Nanobody design against a YbaB/EbfC family DNA-binding protein

The target was a YbaB/EbfC family DNA-binding protein from Actinomycetes.

Target sequence: MVDVMGRTPEEFEEMLNAQIAEAERKAAAMNEFVATLESARVTGFDSRREVEVEVNQEGTMTRVSIDDEALEGSTSDLEEAIMEAYSDAGKNMSRFLREQGHRQFGGGDSAMGEFVDQISSRLEQLGR

Starting nanobody, numbered sequentially rather than by an antibody scheme: EVQLVESGGGLVQAGGSLRLSCVASGITIGSYMMAWYRQPPGNERDWVATIMRLGTFYADSVKGRFTVSRDNAKNTLYLQMNSLEPEDTATYYCWDLRRNIWGQGTLVTVSS

A model of the two together, with the target as the first chain:
Amino acid sequence: MVDVMGRTPEEFEEMLNAQIAEAERKAAAMNEFVATLESARVTGFDSRREVEVEVNQEGTMTRVSIDDEALEGSTSDLEEAIMEAYSDAGKNMSRFLREQGHRQFGGGDSAMGEFVDQISSRLEQLGR
Amino acid sequence: EVQLVESGGGLVQAGGSLRLSCVASGITIGSYMMAWYRQPPGNERDWVATIMRLGTFYADSVKGRFTVSRDNAKNTLYLQMNSLEPEDTATYYCWDLRRNIWGQGTLVTVSS
């Protein structure tokens, strides 16, 4: 009652079921991560916290909020505050995605780890 | 029916080039995230490249040699592979990450 590899029918079935279960687990983890990426929104602030910028996972500004105090300076001051807030939002999104990547893949999936690291690095460059 | 169909694989000598195509049918691949993976003989699938609105991203093992691109008018994802090495031998799959749809794969064999 063994196959060509010396396995009993019961051992072969157990091995096949384990491979199927692992594939399903990997697919589910990937789907959850993609859903997290597509829905993710984080914010950042300038150093005085007078300007808030929201970004998505692509680095798109999805919302800008400017306190009245930010309007008391020059236009150059405001421009600088907006760029600072955008850069901060990118760094916060990078941190969020690294945390989600670790949670979903346990830090042991080097292929997905490389992807997460590269997208995160790009997000850290926003506003520059 | 929704399908991704890869083509362009084959046998090539080390140092050569190939361009893989992934044509979608039944869906529009204008999504933000499409990827190439590869499965070397006897091994698990490895990530190769991803294209999204933020840009293109590559595994360290292929960076500088491979280029992913997309032609939305032709509903096609491309992988240009240059300076091929025997270690690049694998079945290459395209993947629509958003819809979790894989192609059937195309075999690339790089001989020394």

Every structure and every effect on binding described here was computed, and none was measured.

Trial 1. F57L and R98H were made in the starting design. The binder's Phe57, in CDR2, lay against target Phe115, Gln118, Ile119 and Arg122, while Arg98, in CDR3, formed a salt bridge with target Glu38. The predicted effect on binding was strongly unfavorable. The variant could not be placed reliably on the target, and the two replacements could not be judged separately.

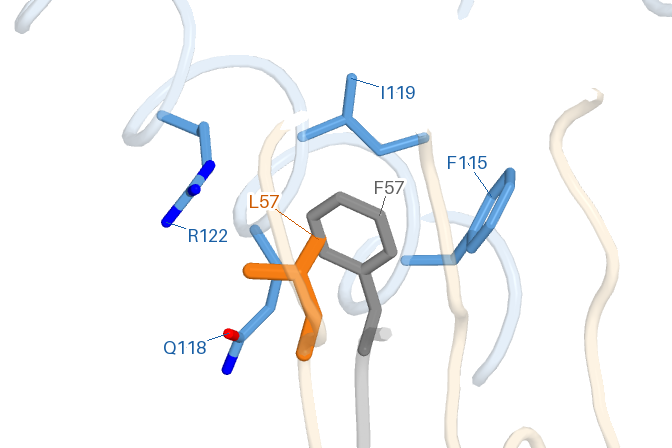
F57L beside target Phe115, Gln118, Ile119 and Arg122, with the old side chain gray, the new one orange and target residues blue. The close-ups each come from a single predicted structure, whose polar contacts are dashed; a bond that most other predictions lack is treated as absent in the text.

Trial 2. L54G was paired with R98Y, which removed the salt bridge to target Glu38. The binder's Leu54, in CDR2, touched target Glu58, Ile119, Arg122 and Leu123 and made a backbone hydrogen bond to Arg122. The variant was predicted to lose much of the starting design's affinity. No dependable bound arrangement emerged, and either lost anchor might have been responsible.

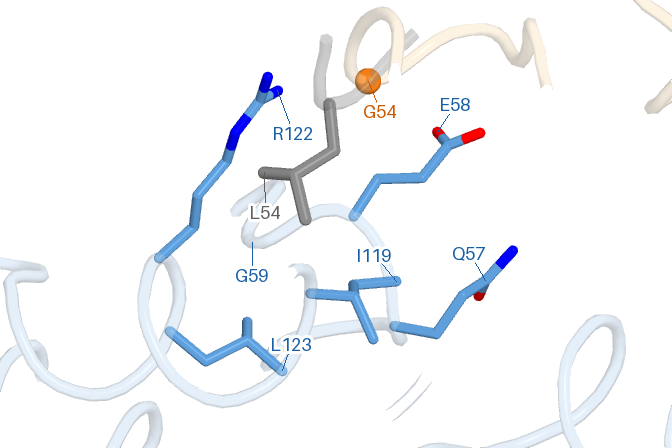
L54G with target Glu58, Ile119, Arg122 and Leu123.

Trial 3. L54G alone removed the same leucine side chain while leaving the binder's Arg98 intact. As a variant of the starting design, it was a far weaker predicted binder, again without a well-defined complex. Glycine offers no side chain for packing and makes a loop more flexible, and either effect could have unsettled CDR2.

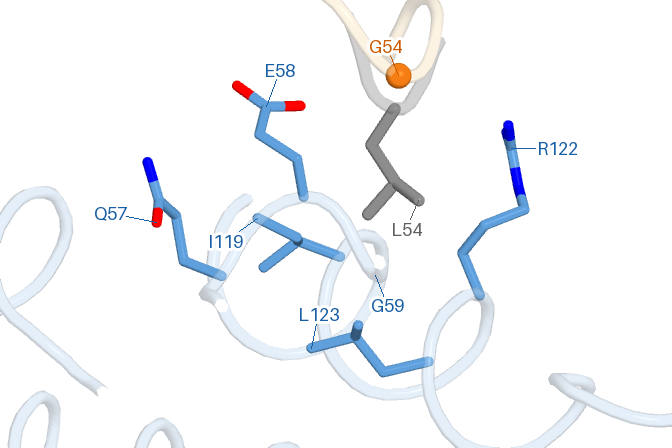
L54G laid onto the earlier design's pose, near target Glu58, Ile119, Arg122 and Leu123.

Trial 4. L97S and R98H changed CDR3, where Leu97 rested on target Val34 and Arg98 paired with target Glu38. With these replacements, predicted affinity rose, and the variant became the best design so far. Ser97 now touched Glu38, and His98 had no lasting contact. The binder's Trp47 gained target Met112, while its Trp95 left target Met30 and its Asn100 lost a hydrogen bond to target Asn31. The salt bridge appeared dispensable, and smaller side chains may have let CDR3 settle better, though neither replacement could be credited alone.

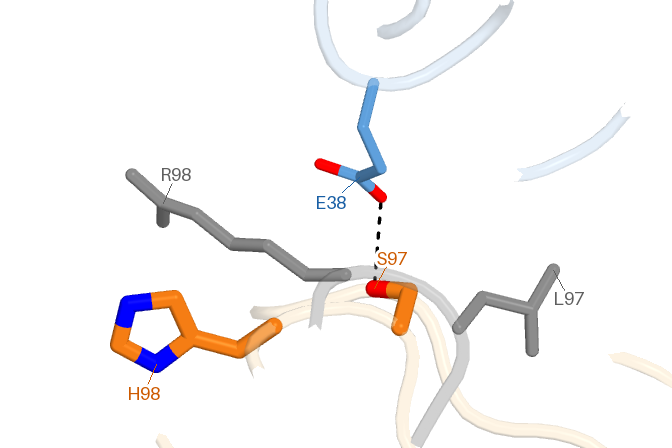
L97S and R98H near target Glu38, with the old binder laid onto the new pose.

Trial 5. Y32R replaced a CDR1 tyrosine that grazed target Glu58, and L54F replaced the leucine against target Glu58, Arg122 and Leu123. Computationally, this binder bound far less favorably than the best design so far, and its position was uncertain. A rigid ring may have fitted the leucine's site poorly, but the added charge could also have mattered.

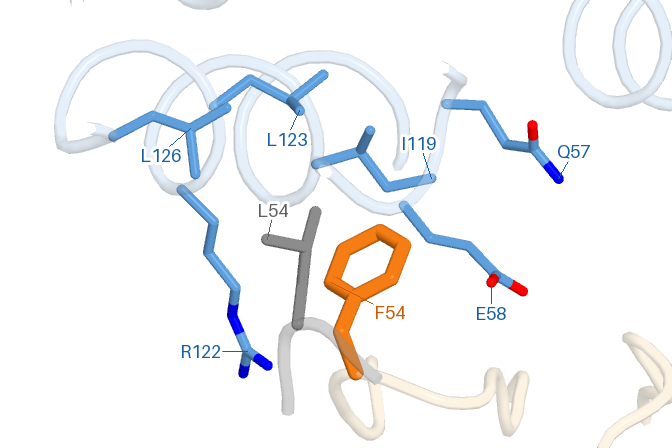
L54F among target Glu58, Ile119, Arg122 and Leu123.

Trial 6. M52L and F57Y altered CDR2, where Met52 contacted target Glu58 and Ile119, and Phe57 contacted target Gln118, Ile119 and Arg122. Their computed effect on binding was very unfavorable, leaving no trustworthy contacts to inspect. Both replacements were conservative, which suggested that this patch was sensitive to leucine's branching, tyrosine's hydroxyl, or both.

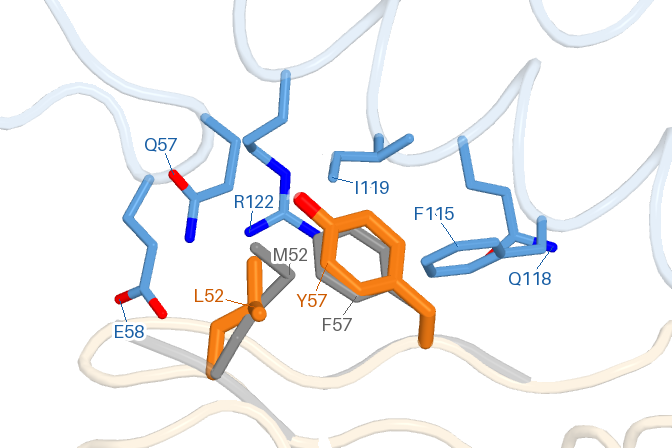
M52L and F57Y laid onto the earlier design's pose, with target Glu58, Phe115, Gln118, Ile119 and Arg122.

Trial 7. S31Q lengthened a CDR1 serine that only brushed target Glu58, and F57I removed the ring lying on target Gln118, Ile119 and Arg122. The variant was expected to lose a great deal of affinity, and no convincing complex was found. Isoleucine may have covered the target helix less well than a flat ring, although the glutamine's part was unknown.

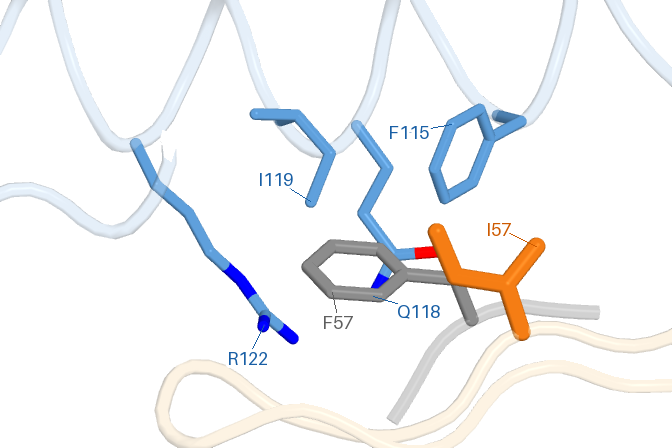
F57I facing target Phe115, Gln118, Ile119 and Arg122.

Trial 8. L54Y and S97T enlarged two binder residues: Leu54, against target Glu58, Arg122 and Leu123, and Ser97, against target Glu38. The result was a much weaker predicted binder than the best design so far, with no settled placement. As in trial 5, an aromatic ring at position 54 may have been too bulky, but a second replacement again clouded the reading.

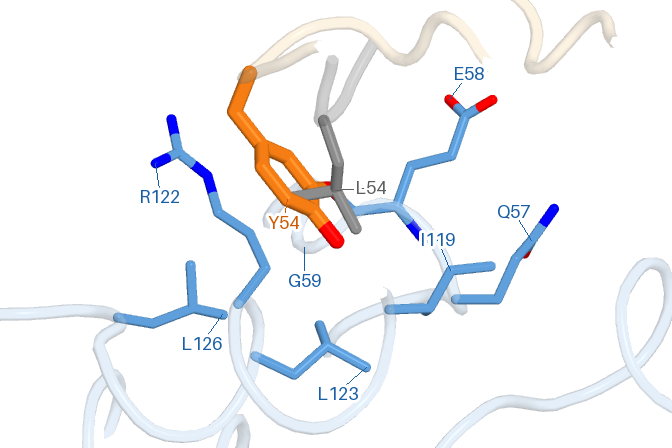
L54Y beside target Glu58, Ile119, Arg122 and Leu123.

Trial 9. F57L alone replaced the binder's ring against target Gln118, Ile119 and Arg122. With leucine there, modelled affinity fell sharply and the binding geometry became unreliable. Hydrophobic character by itself seemed insufficient, probably because the broad phenyl face fitted this helix more closely.

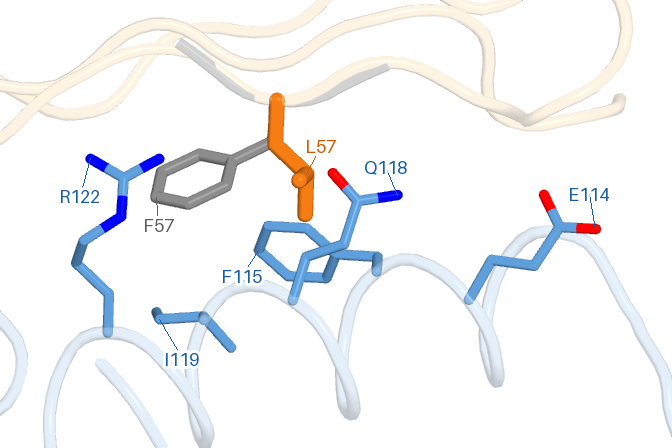
F57L laid onto the earlier design's pose, alongside target Phe115, Gln118, Ile119 and Arg122.

Trial 10. W95Q put a smaller, polar side chain in place of the CDR3 tryptophan that leaned on target Val34. Computationally, the variant bound more favorably than the best design so far and was carried forward. Gln95 only skimmed target Asn31, but the binder's His98 now packed against target Glu38 and hydrogen-bonded to it. Removing the bulky indole may have allowed CDR3 to bring the histidine up to the carboxylate.

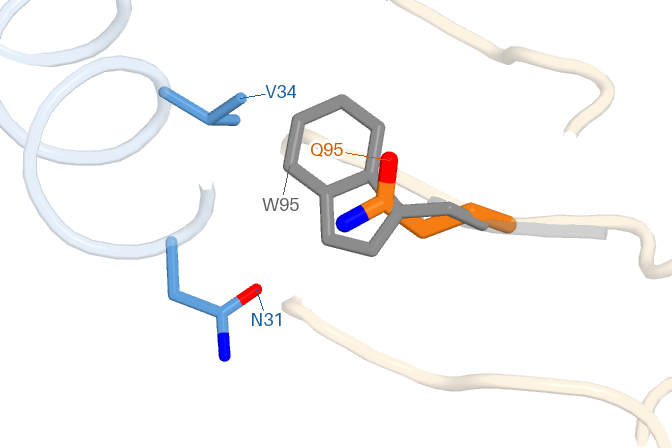
W95Q near target Asn31 and Val34.

Trial 11. F57L was made in the design carrying Gln95, where the binder's Phe57 touched target Phe115, Gln118, Ile119 and Arg122. The predicted effect on binding was highly unfavorable. Leu57 kept the other contacts but no longer reached Arg122. The binder's Thr56 gained a backbone hydrogen bond to that arginine, while its Trp47 lost target Met112 and its Met52 lost target Gln57 and Glu58. The ring therefore seemed to support the seating of other binder residues too.

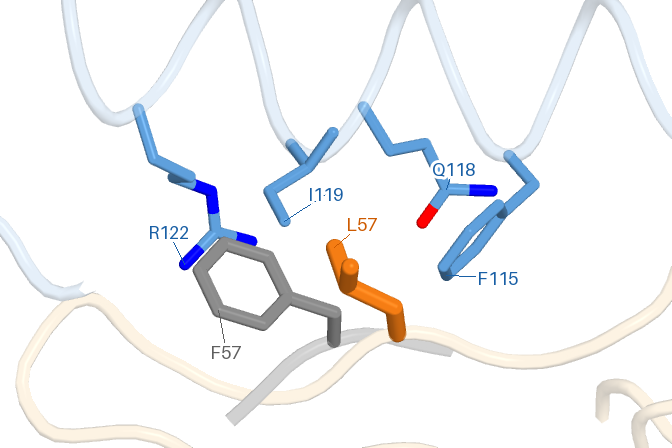
F57L with target Phe115, Gln118, Ile119 and Arg122.

Trial 12. G55V and T56I replaced adjacent CDR2 residues that each made only glancing contact with target Arg122. The variant was predicted to gain affinity and became the best design so far. Val55 packed against target Glu58 and made a backbone hydrogen bond to it, whereas Ile56 had no persistent contact. The binder's Arg53 also gained a backbone bond to Glu58, its Met52 reached target Phe115, and its Trp47 reached target Gln118. Binder Tyr37 left target Met30, and binder Glu44 lost its salt bridge to target Lys26. The pair may have shaped the loop so that its backbone met Glu58, but neither replacement was tested alone.

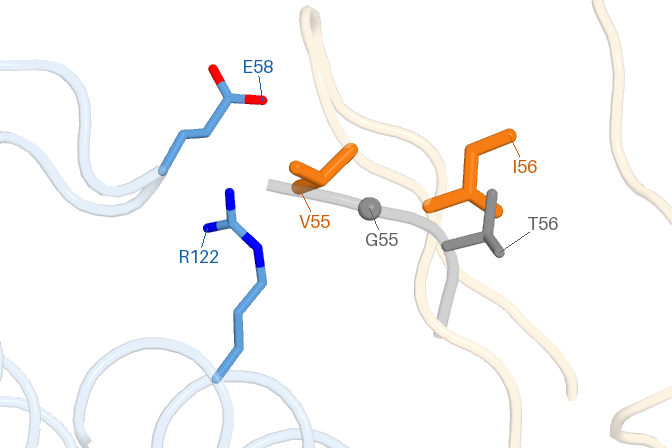
G55V and T56I beside target Glu58 and Arg122.

Trial 13. V55T made the CDR2 residue against target Glu58 more polar, and S97R replaced a CDR3 serine that now just grazed target Val34. This variant was a far weaker binder in the prediction, with no clear bound position. Threonine nearly preserves valine's shape, so the cause could have been its hydroxyl or the long, charged arginine near a nonpolar surface.

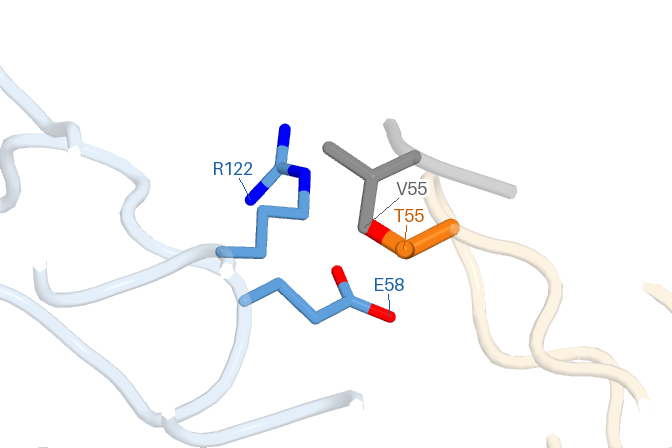
V55T near target Glu58 and Arg122.

Trial 14. R53S was combined with S97R. The binder's Arg53 made a backbone hydrogen bond to target Glu58, and its Ser97 lay at the edge of target Val34. With this pair, predicted affinity fell steeply. Ser53 kept the backbone bond and added another hydrogen bond to Glu58, while Arg97 reached target Met112. Despite some gains elsewhere, the binder's Met33 lost target Val34 and Phe115, and its Leu54 stopped packing against Glu58. That lost packing may have outweighed the new contacts, whichever replacement caused it.

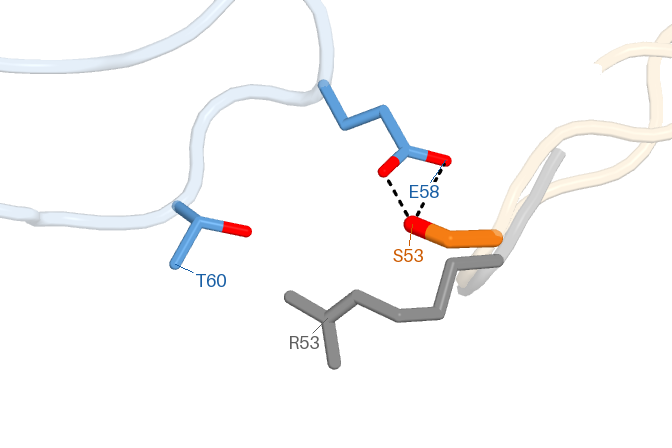
R53S with target Glu58 and Thr60.

Trial 15. L54G removed the CDR2 side chain resting on target Glu58, and N100F replaced the CDR3 asparagine hydrogen-bonded to target Asn31. Computationally, the variant bound much less favorably than the best design so far and could not be positioned with confidence. L54G had been costly alone in trial 3, so any further cost of losing the amide remained unclear.

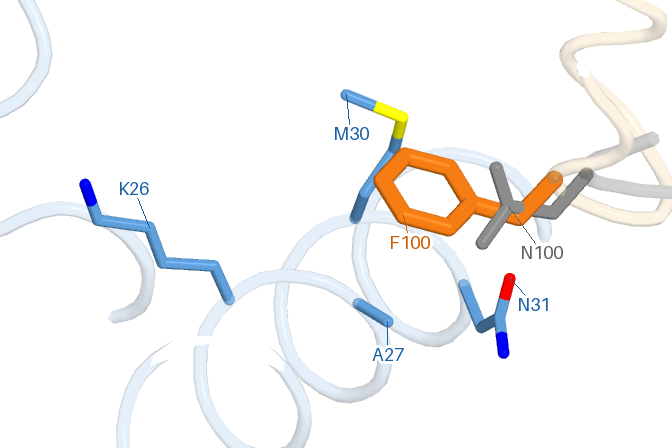
N100F laid onto the earlier design's pose, near target Lys26, Ala27, Met30 and Asn31.

Trial 16. S97I alone replaced the CDR3 serine that scarcely reached target Val34. Its modelled effect on binding was strongly unfavorable. Ile97 packed against Val34, but the binder's Met33 lost target Phe115. Met33 had also lost packing in trial 14, suggesting that bulk at position 97 interfered with the way it sat on the target.

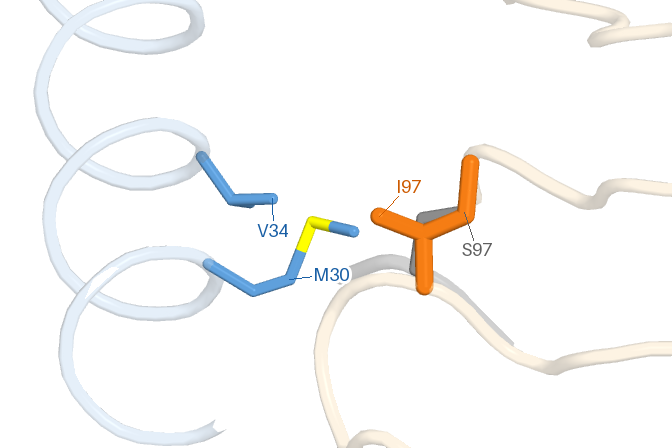
S97I beside target Met30 and Val34.

Trial 17. Q95I replaced the CDR3 glutamine, by then in faint contact with target Met30. The variant was predicted to lose much of its affinity. Ile95 found no stable partner, although binder Tyr37 regained target Met30, binder Glu44 paired with target Lys26, and binder Tyr58 made a backbone hydrogen bond to target Gln118. These contacts did not explain the loss. Glutamine had outperformed both tryptophan and isoleucine, so polarity may have suited this position.

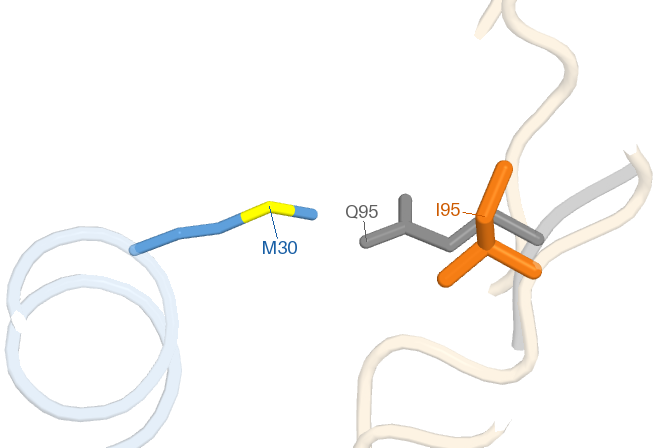
Q95I near target Met30.

Trial 18. M33W enlarged the CDR1 methionine lying among target Val34, Leu37 and Phe115, and L54D replaced the leucine against target Glu58. The variant was a much weaker predicted binder, and no reliable complex emerged. Tryptophan may have overfilled the hydrophobic site, or aspartate may have been repelled by Glu58.

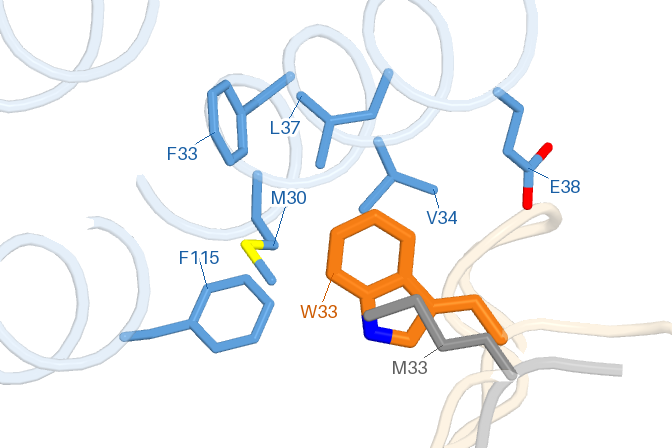
M33W among target Met30, Phe33, Val34, Leu37 and Phe115.

Trial 19. F57Q replaced the binder's ring on target Gln118, Ile119 and Arg122, and N100L replaced its hydrogen-bonding partner for target Asn31. With these replacements, computed affinity fell far below that of the best design so far, and the placement was doubtful. Glutamine lacks the ring's packing surface and leucine's side chain cannot hydrogen-bond, so either could have contributed.

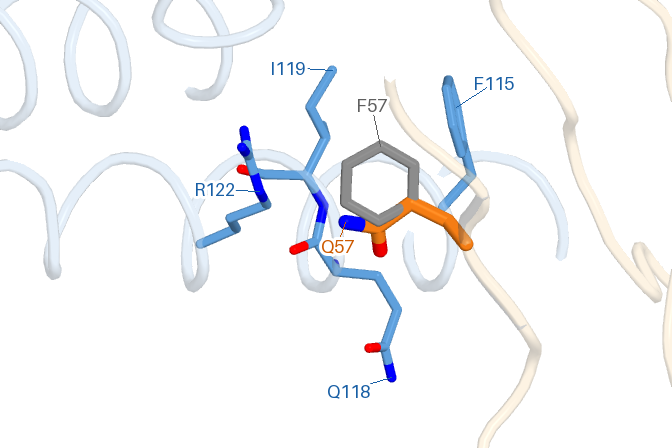
F57Q laid onto the earlier design's pose, facing target Phe115, Gln118, Ile119 and Arg122.

The best design overall came from trial 12 and carried G55V, T56I, W95Q, L97S and R98H. It was predicted to bind far better than the starting design, with a confidently modelled interface.

Final sequence: EVQLVESGGGLVQAGGSLRLSCVASGITIGSYMMAWYRQPPGNERDWVATIMRLVIFYADSVKGRFTVSRDNAKNTLYLQMNSLEPEDTATYYCQDSHRNIWGQGTLVTVSS

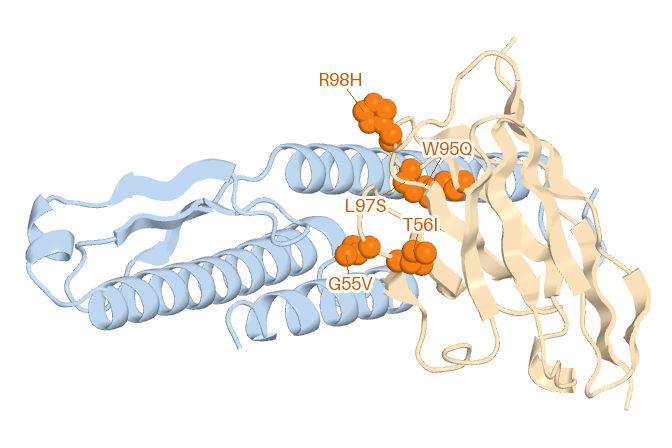
The whole final complex, with the target pale blue, the binder pale orange and the side chains that differ from the start shown as orange spheres.

The predictions favored a hydrophobic center around target Phe115, formed by the binder's Met33, Trp47, Thr50 and Met52, with Met33 also reaching target Val34 and Leu37. Beside it, they favored phenylalanine at binder position 57, lying across target Gln118, Ile119 and Arg122. Target Glu58 was met by backbone hydrogen bonds from binder residues 53 to 55 and by the aliphatic side chains of Leu54 and Val55. In the binder's framework, Asp60 and Lys63 hydrogen-bonded to target Gln118, and Trp102 covered target Met30, though none of these was varied.

In CDR3, the predictions favored polar residues: glutamine at 95, a small serine at 97, and His98 and Asn100 as partners for target Glu38 and Asn31, respectively. The clearest things to avoid in the binder, each tested alone, were leucine at 57, glycine at 54, and isoleucine at 95 or 97. Aromatic or acidic residues at 54, tryptophan at 33, arginine at 97 and hydrophobic residues at 100 also fared poorly in the predictions, but each was tried only alongside another replacement.